# Fitting a nanobody to a helical face of phosphoribosylglycinamide formyltransferase-1

A leucine ringed by charged side chains marks the middle of this site on the target, phosphoribosylglycinamide formyltransferase-1. All structures and binding effects described here were predicted computationally rather than measured.

Target sequence: MTNEQRAEALIQKYGFDFKKISKEEIRLLIKTEITHFQEGSSEYLRLLCGYLYCIGDISDVSLIERAKYDLNMDVGCMIDQEWIDSLKNGGIEDEYVRTRDEIIKSFIFYYKDFKAEDYEMYL

Starting nanobody: QVQLVESGGGVVQPGRSLRLSCAASGFTVSTNDMGWYRQAPGKQRELVASIDDDGDYTNYADSVKGRFTISRDNSKNTMYLQMNSLKPEDTAVYYCARLVVLDPGSFGLKYYWGQGTQVTVSS

Structure prediction before any mutation:
């Protein structure tokens, strides 16, 4: 499976009812990917980190930071610093960070219609 | 062969303490999480506490925060749950669980369960 196909399948499994998503499952998937990163896009790992953001446990900041900073520059650019800053500040708006509700709405808006086929190259 | 064996359950008065142990064998994967779940009669199984393989990431149900402490000793392949200030609502069968990723190229997850140990808190 491509990383986009893995991301699409993950969205189908977990959906957007974040209270029902096991943070333990998401954490393990992230740690496994950090250890054995599958070459290709960062879409799968980004989605996993976004799930941890939307679940909203501040103790997960360090794991999201490991994912963002310890792999490669593409992953580093794709995982949003705003997610980390928002978790640290308790989800309140400041000059450079949207509210938690706005960030969650943006996450859902991006992923609700996510399709792996839209990322296939065609020349 | 994967095996999980719980011990340390019993009948205690409110306000007392118990320590549960979970011995694991047959695990060969390098990344896995362990946890304690409980199930009271007529209720769904719920997470009580979880801990990752390094001990860096824990989670607690809100109902047990500040009273219960999860720990693990990887040299003995054993997990512990220290349960302080026990309440009647803590009465349940407590299950040890281990969560693993089956395939690094997918997100397939597997739970391994122990047989359970009864904890009864009554005056």
């Amino acid at each position: 499976m491509t990383n986009e196909q893995r991301a699409e399948a993950l969205i189908q499994k977990y959906g957007f009812d974040f209270k029902k998503i096991s943070k333990e499952e998401i954490r393990l998937l992230i740690k496994t990917e950090i250890t054995h990163f599958q070459e290709g896009s960062s879409e799968y790992l980004r989605l996993l980190c976004g799930y941890l953001y939307c679940i909203g446990d501040i103790s997960d900041v360090s794991l999201i930071e490991r994912a963002k900073y310890d792999l490669n520059m593409d992953v580093g650019c794709m995982i949003d610093q705003e997610w980390i800053d928002s978790l640290k500040n308790g989800g309140i708006e400041d000059e450079y960070v949207r509210t938690r509700d706005e960030i969650i709405k943006s996450f859902i808006f991006y992923y609700k219609d996510f399709k792996a086929e839209d990322y296939e190259m065609y020349l | 062969q994967v095996q999980l064996v719980e011990s340390g359950g019993g009948v205690v008065q409110p306000g007392r303490s118990l320590r549960l142990s979970c011995a694991a064998s047959g695990f060969t994967v390098s990344t896995n999480d362990m946890g304690w779940y409980r199930q009271a009669p007529g209720k769904q199984r719920e997470l009580v506490a979880s801990i990752d393989d390094d001990g860096d990431y824990t989670n607690y149900a809100d109902s047990v925060k500040g009273r219960f402490t999860i720990s693990r000793d990887n040299s003995k392949n054993t997990m512990y749950l220290q349960m302080n200030s026990l309440k009647p609502e803590d009465t349940a069968v407590y299950y040890c669980a281990r969560l693993v990723v089956l395939d690094p190229g997918s997100f397939g997850l597997k739970y391994y369960w122990g047989q359970g140990t009864q904890v009864t808190v009554s005056s």

Numbering runs sequentially along each chain, not by an antibody scheme. The central target leucine, L28, shared a helix with E24, E25, R27 and K31, and the nanobody met it mainly with the binding loops CDR2 and CDR3. Each variant was made from the best design so far, called the parent sequence.

## CDR3 and its neighbors against the target helices

The first substitution, F107I, replaced a CDR3 phenylalanine that lay against target A9, L10, K13, L29 and Y44. It was predicted to strengthen binding and was carried forward. Isoleucine exchanged L29 for target R6, and the backbone of binder S106 gained a hydrogen bond to R6. The smaller side chain may have let the loop settle closer.

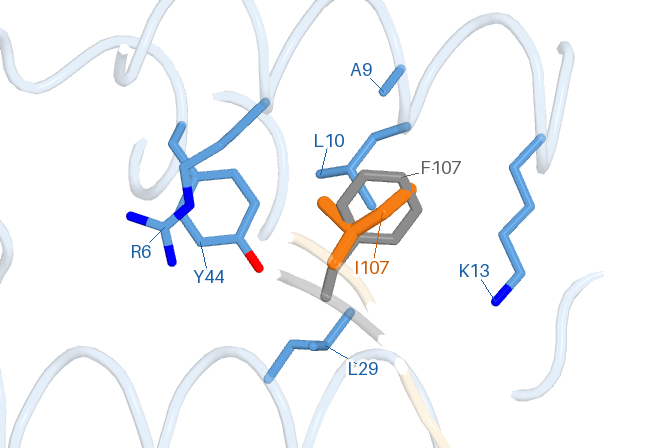
F107I, with the old side chain gray, the new one orange, and target R6, A9, L10, K13, L29 and Y44 blue. In every panel, a dashed line is a polar contact in that particular model; the text follows the consensus of the predictions, so the two can differ.

L109F changed a CDR3 leucine resting on target E25 and L29. Predicted affinity decreased. The ring added target L28, but binder I107 lost target K13, suggesting that extra bulk here disturbed the neighboring packing.

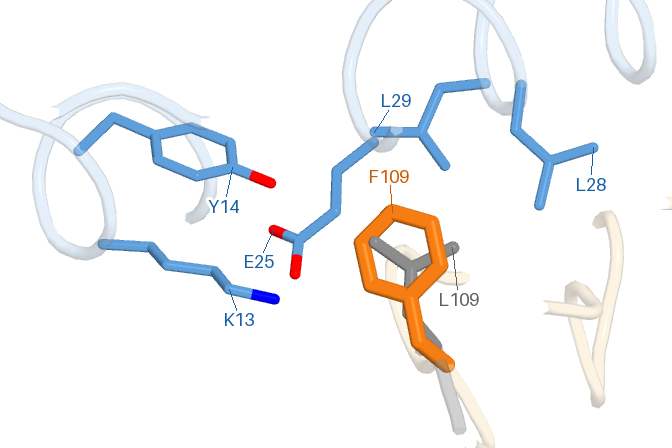
L109F beside target E25, L28 and L29.

I107R put a charge in place of the isoleucine nestled among target R6, A9, L10, K13 and Y44. This was predicted to destabilize the complex greatly, and no reliable binding arrangement emerged. Arginine was probably ill suited to a nonpolar patch bordered by positive residues.

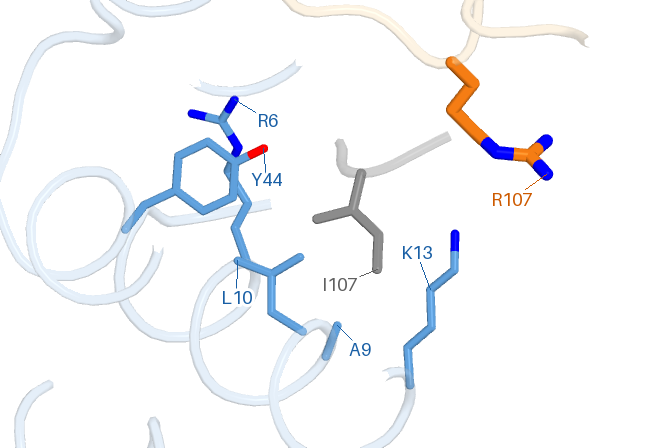
I107R overlaid on the parent pose, near target R6, L10, K13 and Y44.

T31R+T58S+S106K+I107V spanned all three loops. Binder T31 had touched target L28, the backbones of T58 and S106 had hydrogen-bonded to target R27 and R6 respectively, and I107 had occupied the patch around target L10. The combination was predicted to be strongly deleterious. It could not be placed confidently; lysine near R6 may have been repelled, but no substitution could be singled out.

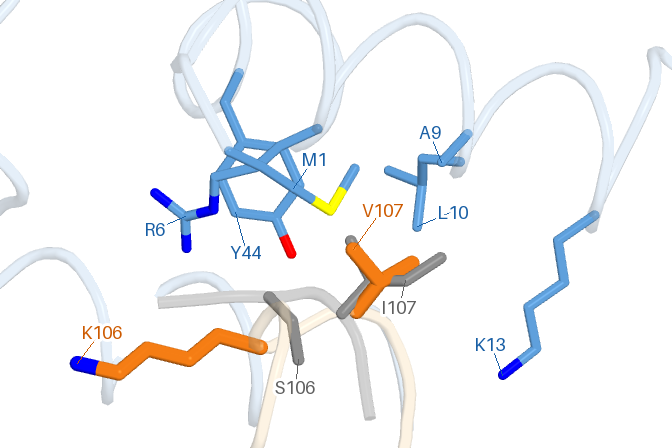
I107V and S106K with target M1, R6, L10 and Y44.

S106D altered only the serine whose backbone bonded to target R6. It was predicted to diminish binding sharply, leaving the pose uncertain. An acid near arginine might look attractive, but a backbone bond says little about which side chain will fit, and the contacts did not explain this loss.

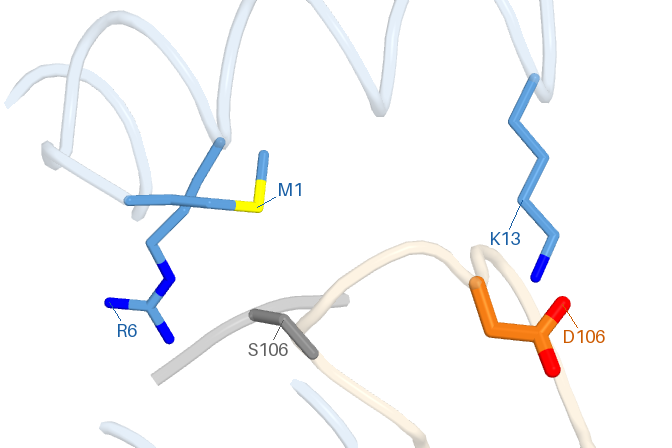
S106D overlaid on the parent pose, near target M1, R6 and K13.

## Around the target's E24, E25 and L28

In S50I+Y57R+V101D+L109F, the original S50 had hydrogen-bonded to target E24, and Y57 had met target R27, S62 and L63. In CDR3, V101 had covered target L28 and T32, and L109 target E25 and L29. Predicted affinity decreased steeply, with no dependable model of the complex. L109F had already been unfavorable alone, and a charge against L28 plausibly added to the cost.

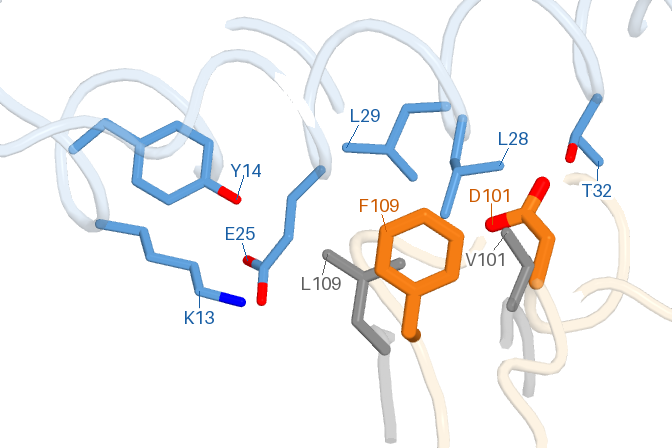
L109F and V101D with target E25, L28, L29 and T32.

L99T shortened a CDR3 leucine lying across target E25 and L28. The variant was predicted to weaken binding substantially. Threonine kept only L28. Binder L109 also reached L28, but CDR2 lost packing against target K23, E24 and L63, so leucine's length seemed to help seat both loops.

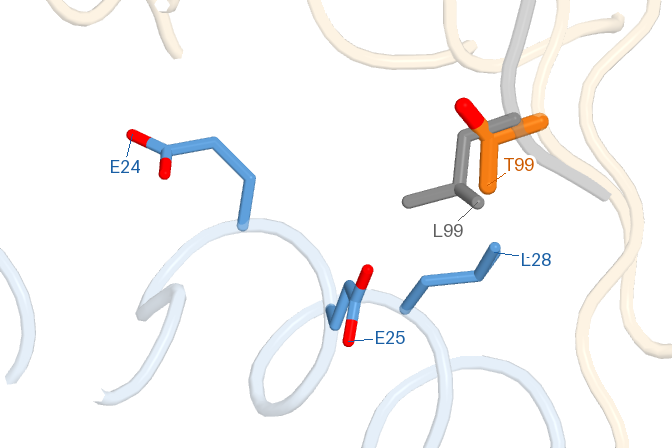
L99T facing target E24, E25 and L28.

With L109R, a positive side chain replaced the leucine on target E25 and L29. It was predicted to be highly deleterious, and the nanobody found no convincing position. Any attraction to E25 apparently could not repay the loss of a snug nonpolar contact.

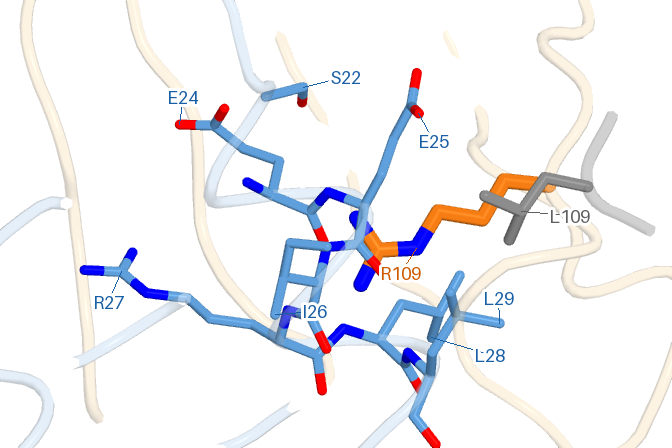
L109R overlaid on the parent pose, near target E24, E25, L28 and L29.

L109Y presented a tyrosine to the same target pair, E25 and L29. This was predicted to destabilize the complex severely. No trustworthy pose was available, but tyrosine may have combined phenylalanine's excess bulk with the cost of burying a hydroxyl.

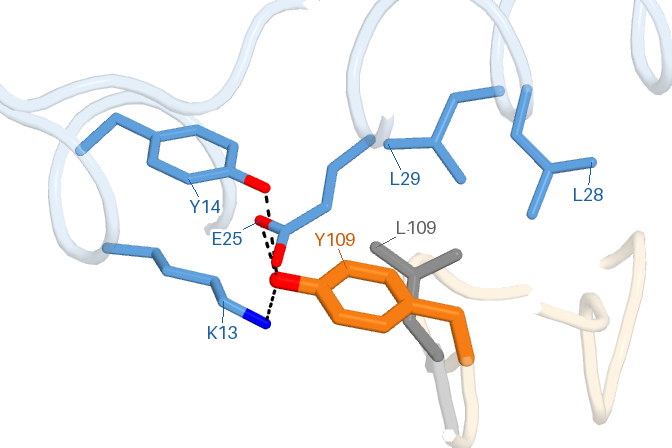
L109Y with target Y14, E25, L28 and L29.

In CDR2, S50R enlarged the serine that touched and hydrogen-bonded to target E24. It was predicted to diminish binding. Arginine still touched E24 but formed neither a hydrogen bond nor a salt bridge, while binder Y57 lost target L63 and binder N59 lost target K23. The side chain was probably too long for the gap, despite its complementary charge.

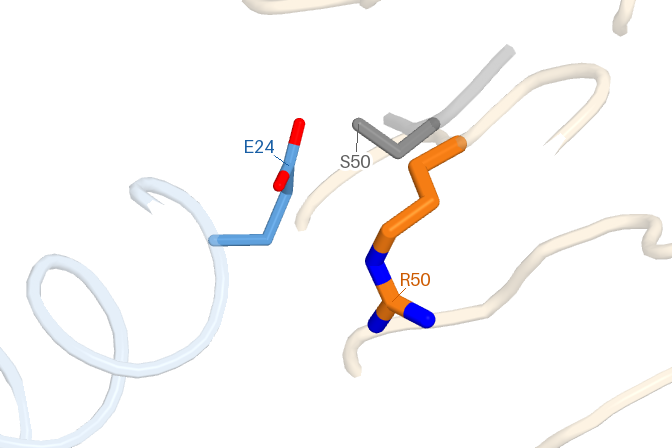
S50R next to target E24.

T31D+S50G+N59S+I107F changed the binder residues touching target L28 (T31), E24 (S50), K23 and E24 (N59), and the L10 patch (I107). Predicted affinity decreased greatly, and the binding mode was unresolved. Phenylalanine had been accommodated in the starting design, so the other changes likely contributed, perhaps by removing hydrogen bonds to E24.

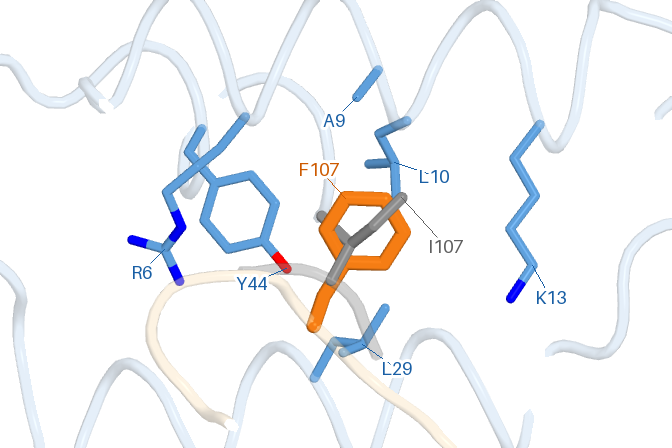
I107F among target A9, L10, K13, L29 and Y44.

## From the tip of CDR3 to its base

G105Y added a ring at the CDR3 tip, where glycine had only grazed target M1, R6 and Q38. It was predicted to boost binding and entered the parent sequence. Tyrosine lay against Q38 and binder P104 gained target H36, although I107 lost target K13. Extending the interface onto this target loop may have outweighed that loss.

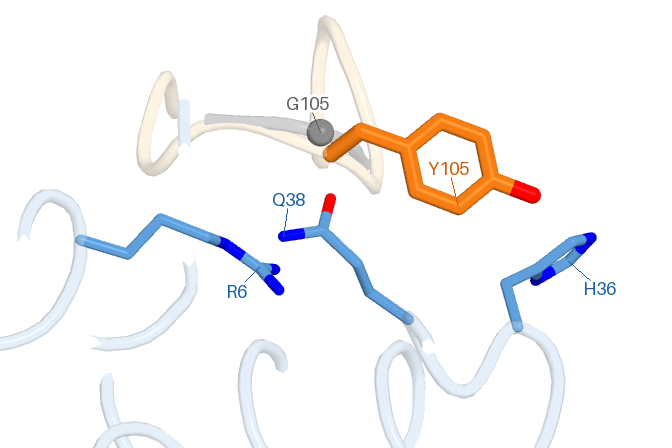
G105Y near target R6, H36 and Q38.

Y57V+L99K+V101N+S106W replaced the tyrosine contacting target R27, S62 and L63, two nonpolar residues flanking target L28, and the serine bonded to target R6. Together they were predicted to weaken binding drastically. No credible pose resulted. Surrounding L28 with polar groups was one possible cause among several.

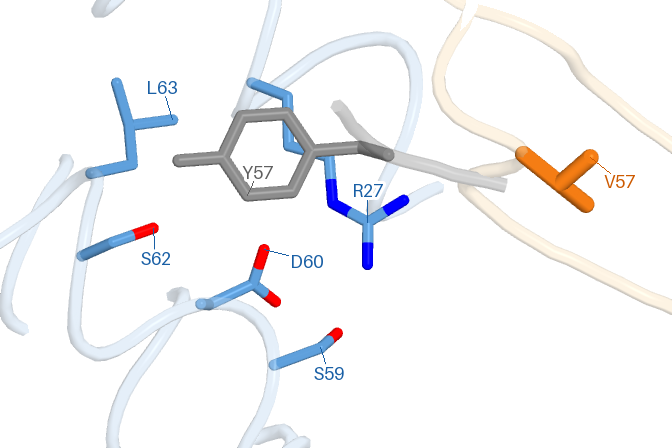
Y57V overlaid on the parent pose, near target R27, S62 and L63.

At the base of CDR3, Y111K replaced a tyrosine that both leaned on and hydrogen-bonded to target E25. The substitution was predicted to destabilize the complex markedly. Lysine did form a salt bridge with E25, but the nanobody shifted. Binder Y37, L47 and Y57 gained target E25, E24 and K31 respectively, while S50 lost E24 and Y57 lost its bond to target S62. The ring probably helped set the nanobody's orientation.

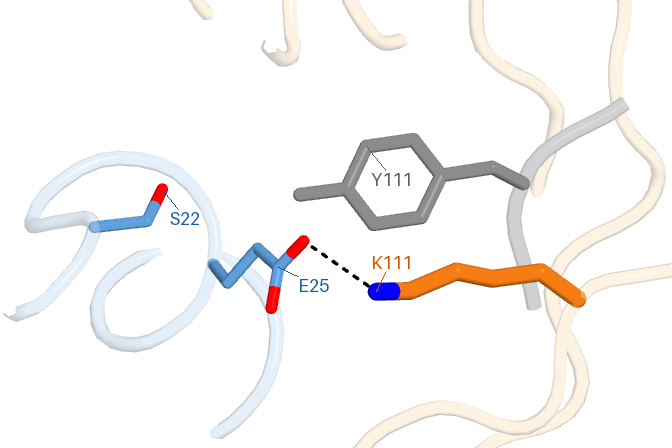
Y111K beside target S22 and E25.

## The center and rim of the interface

N32S+D53S+D56G+V101P altered two binder residues without steady target contacts, N32 and D56, along with D53, which formed a salt bridge with target K31, and V101, which covered target L28 and T32. The set was predicted to stabilize the complex, and all four substitutions were kept.

Proline preserved valine's contacts, whereas S53 only brushed K31. Binder D52 and D54 gained salt bridges to target R27 and R66 respectively, and Y57 left target S62 and L63 while gaining a hydrogen bond to target K23. Glycine may have let CDR2 rearrange and proline may have stiffened CDR3, but their effects were not separated.

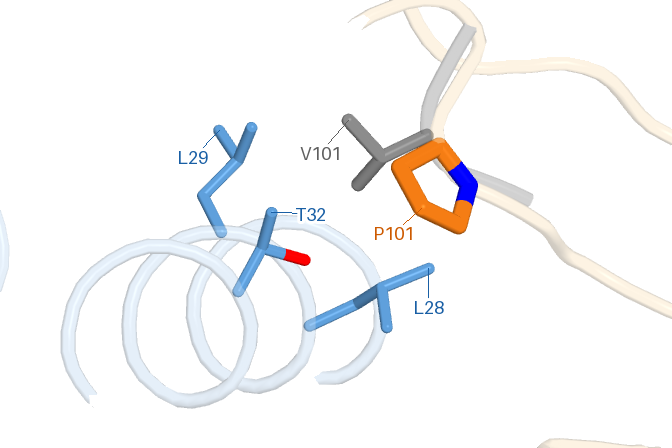
V101P against target L28, L29 and T32.

T28S trimmed a CDR1 threonine that had no stable contact with the target. It was predicted to be neutral and was not retained. Serine likewise found no partner, which probably explained the indifference, although binder L99 lost its contact with target E24.

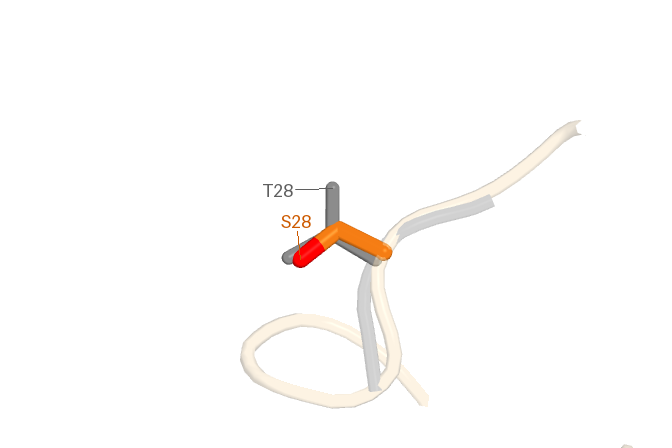
T28S, with no target residue close enough to draw.

Y105G removed the ring resting on target Q38. Predicted affinity was essentially unchanged, and the parent sequence kept tyrosine. Glycine merely skimmed the target, and binder P104 lost both target H36 and a backbone bond to target R6. The contacts did not explain why tyrosine now mattered less; perhaps the intervening substitutions had made it dispensable.

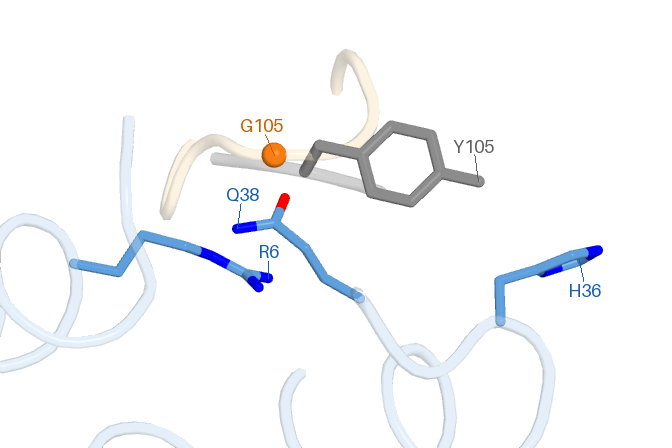
Y105G near target R6, H36 and Q38.

In S53D+N59E+S106Y+I107M, the two original serines had made only glancing contacts, N59 had touched target K23 and hydrogen-bonded to target E24, and I107 had filled the L10 patch. The variant was predicted to be severely deleterious and had no well-defined pose. Repulsion between the new glutamate and E24 was plausible, as was crowding in CDR3.

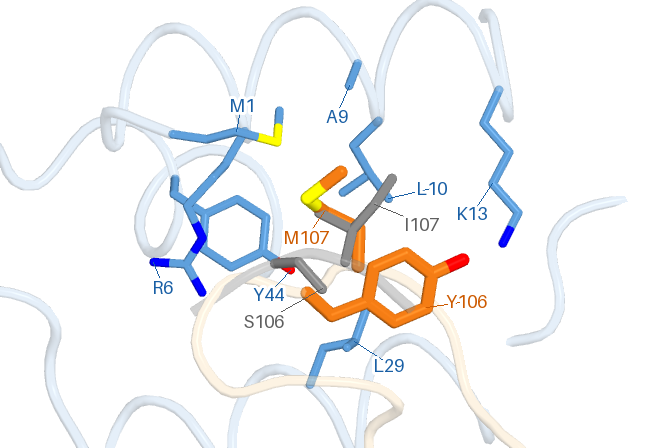
I107M and S106Y with target R6, L10, K13 and Y44.

## The interface as a whole

The best design overall carried N32S+D53S+D56G+V101P+G105Y+F107I. Its predicted affinity increased greatly over the start, and its interface was modelled with confidence.

Final nanobody: QVQLVESGGGVVQPGRSLRLSCAASGFTVSTSDMGWYRQAPGKQRELVASIDSDGGYTNYADSVKGRFTISRDNSKNTMYLQMNSLKPEDTAVYYCARLVPLDPYSIGLKYYWGQGTQVTVSS

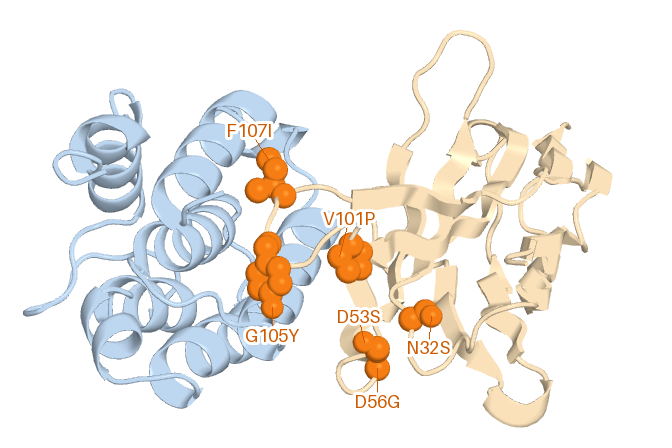
The final complex, with the target pale blue, the binder pale orange and the side chains that differ from the start as orange spheres.

The predictions favored compact nonpolar side chains in CDR3: L99, P101 and L109 around target L28, and I107 in the patch between target R6, L10, K13 and Y44. Tyrosine suited binder position 111, where it combined packing with a hydrogen bond to target E25, whereas the benefit of Y105 depended on the surrounding sequence.

Beside that core, the preferred design offered neutral hydrogen-bonding side chains, S50 and N59, to target E24. Binder Y57 rested on target R27, and the acids D33, D52 and D54 paired with the positive patch formed by target K31, R27 and R66.

The predictions argued against aromatic rings at binder position 109, threonine at 99 and aspartate at 106. They also disfavored arginine at 50, 107 or 109 and lysine at 111: at these positions, side chains that fitted closely fared better than charged ones, even where an opposite charge lay nearby.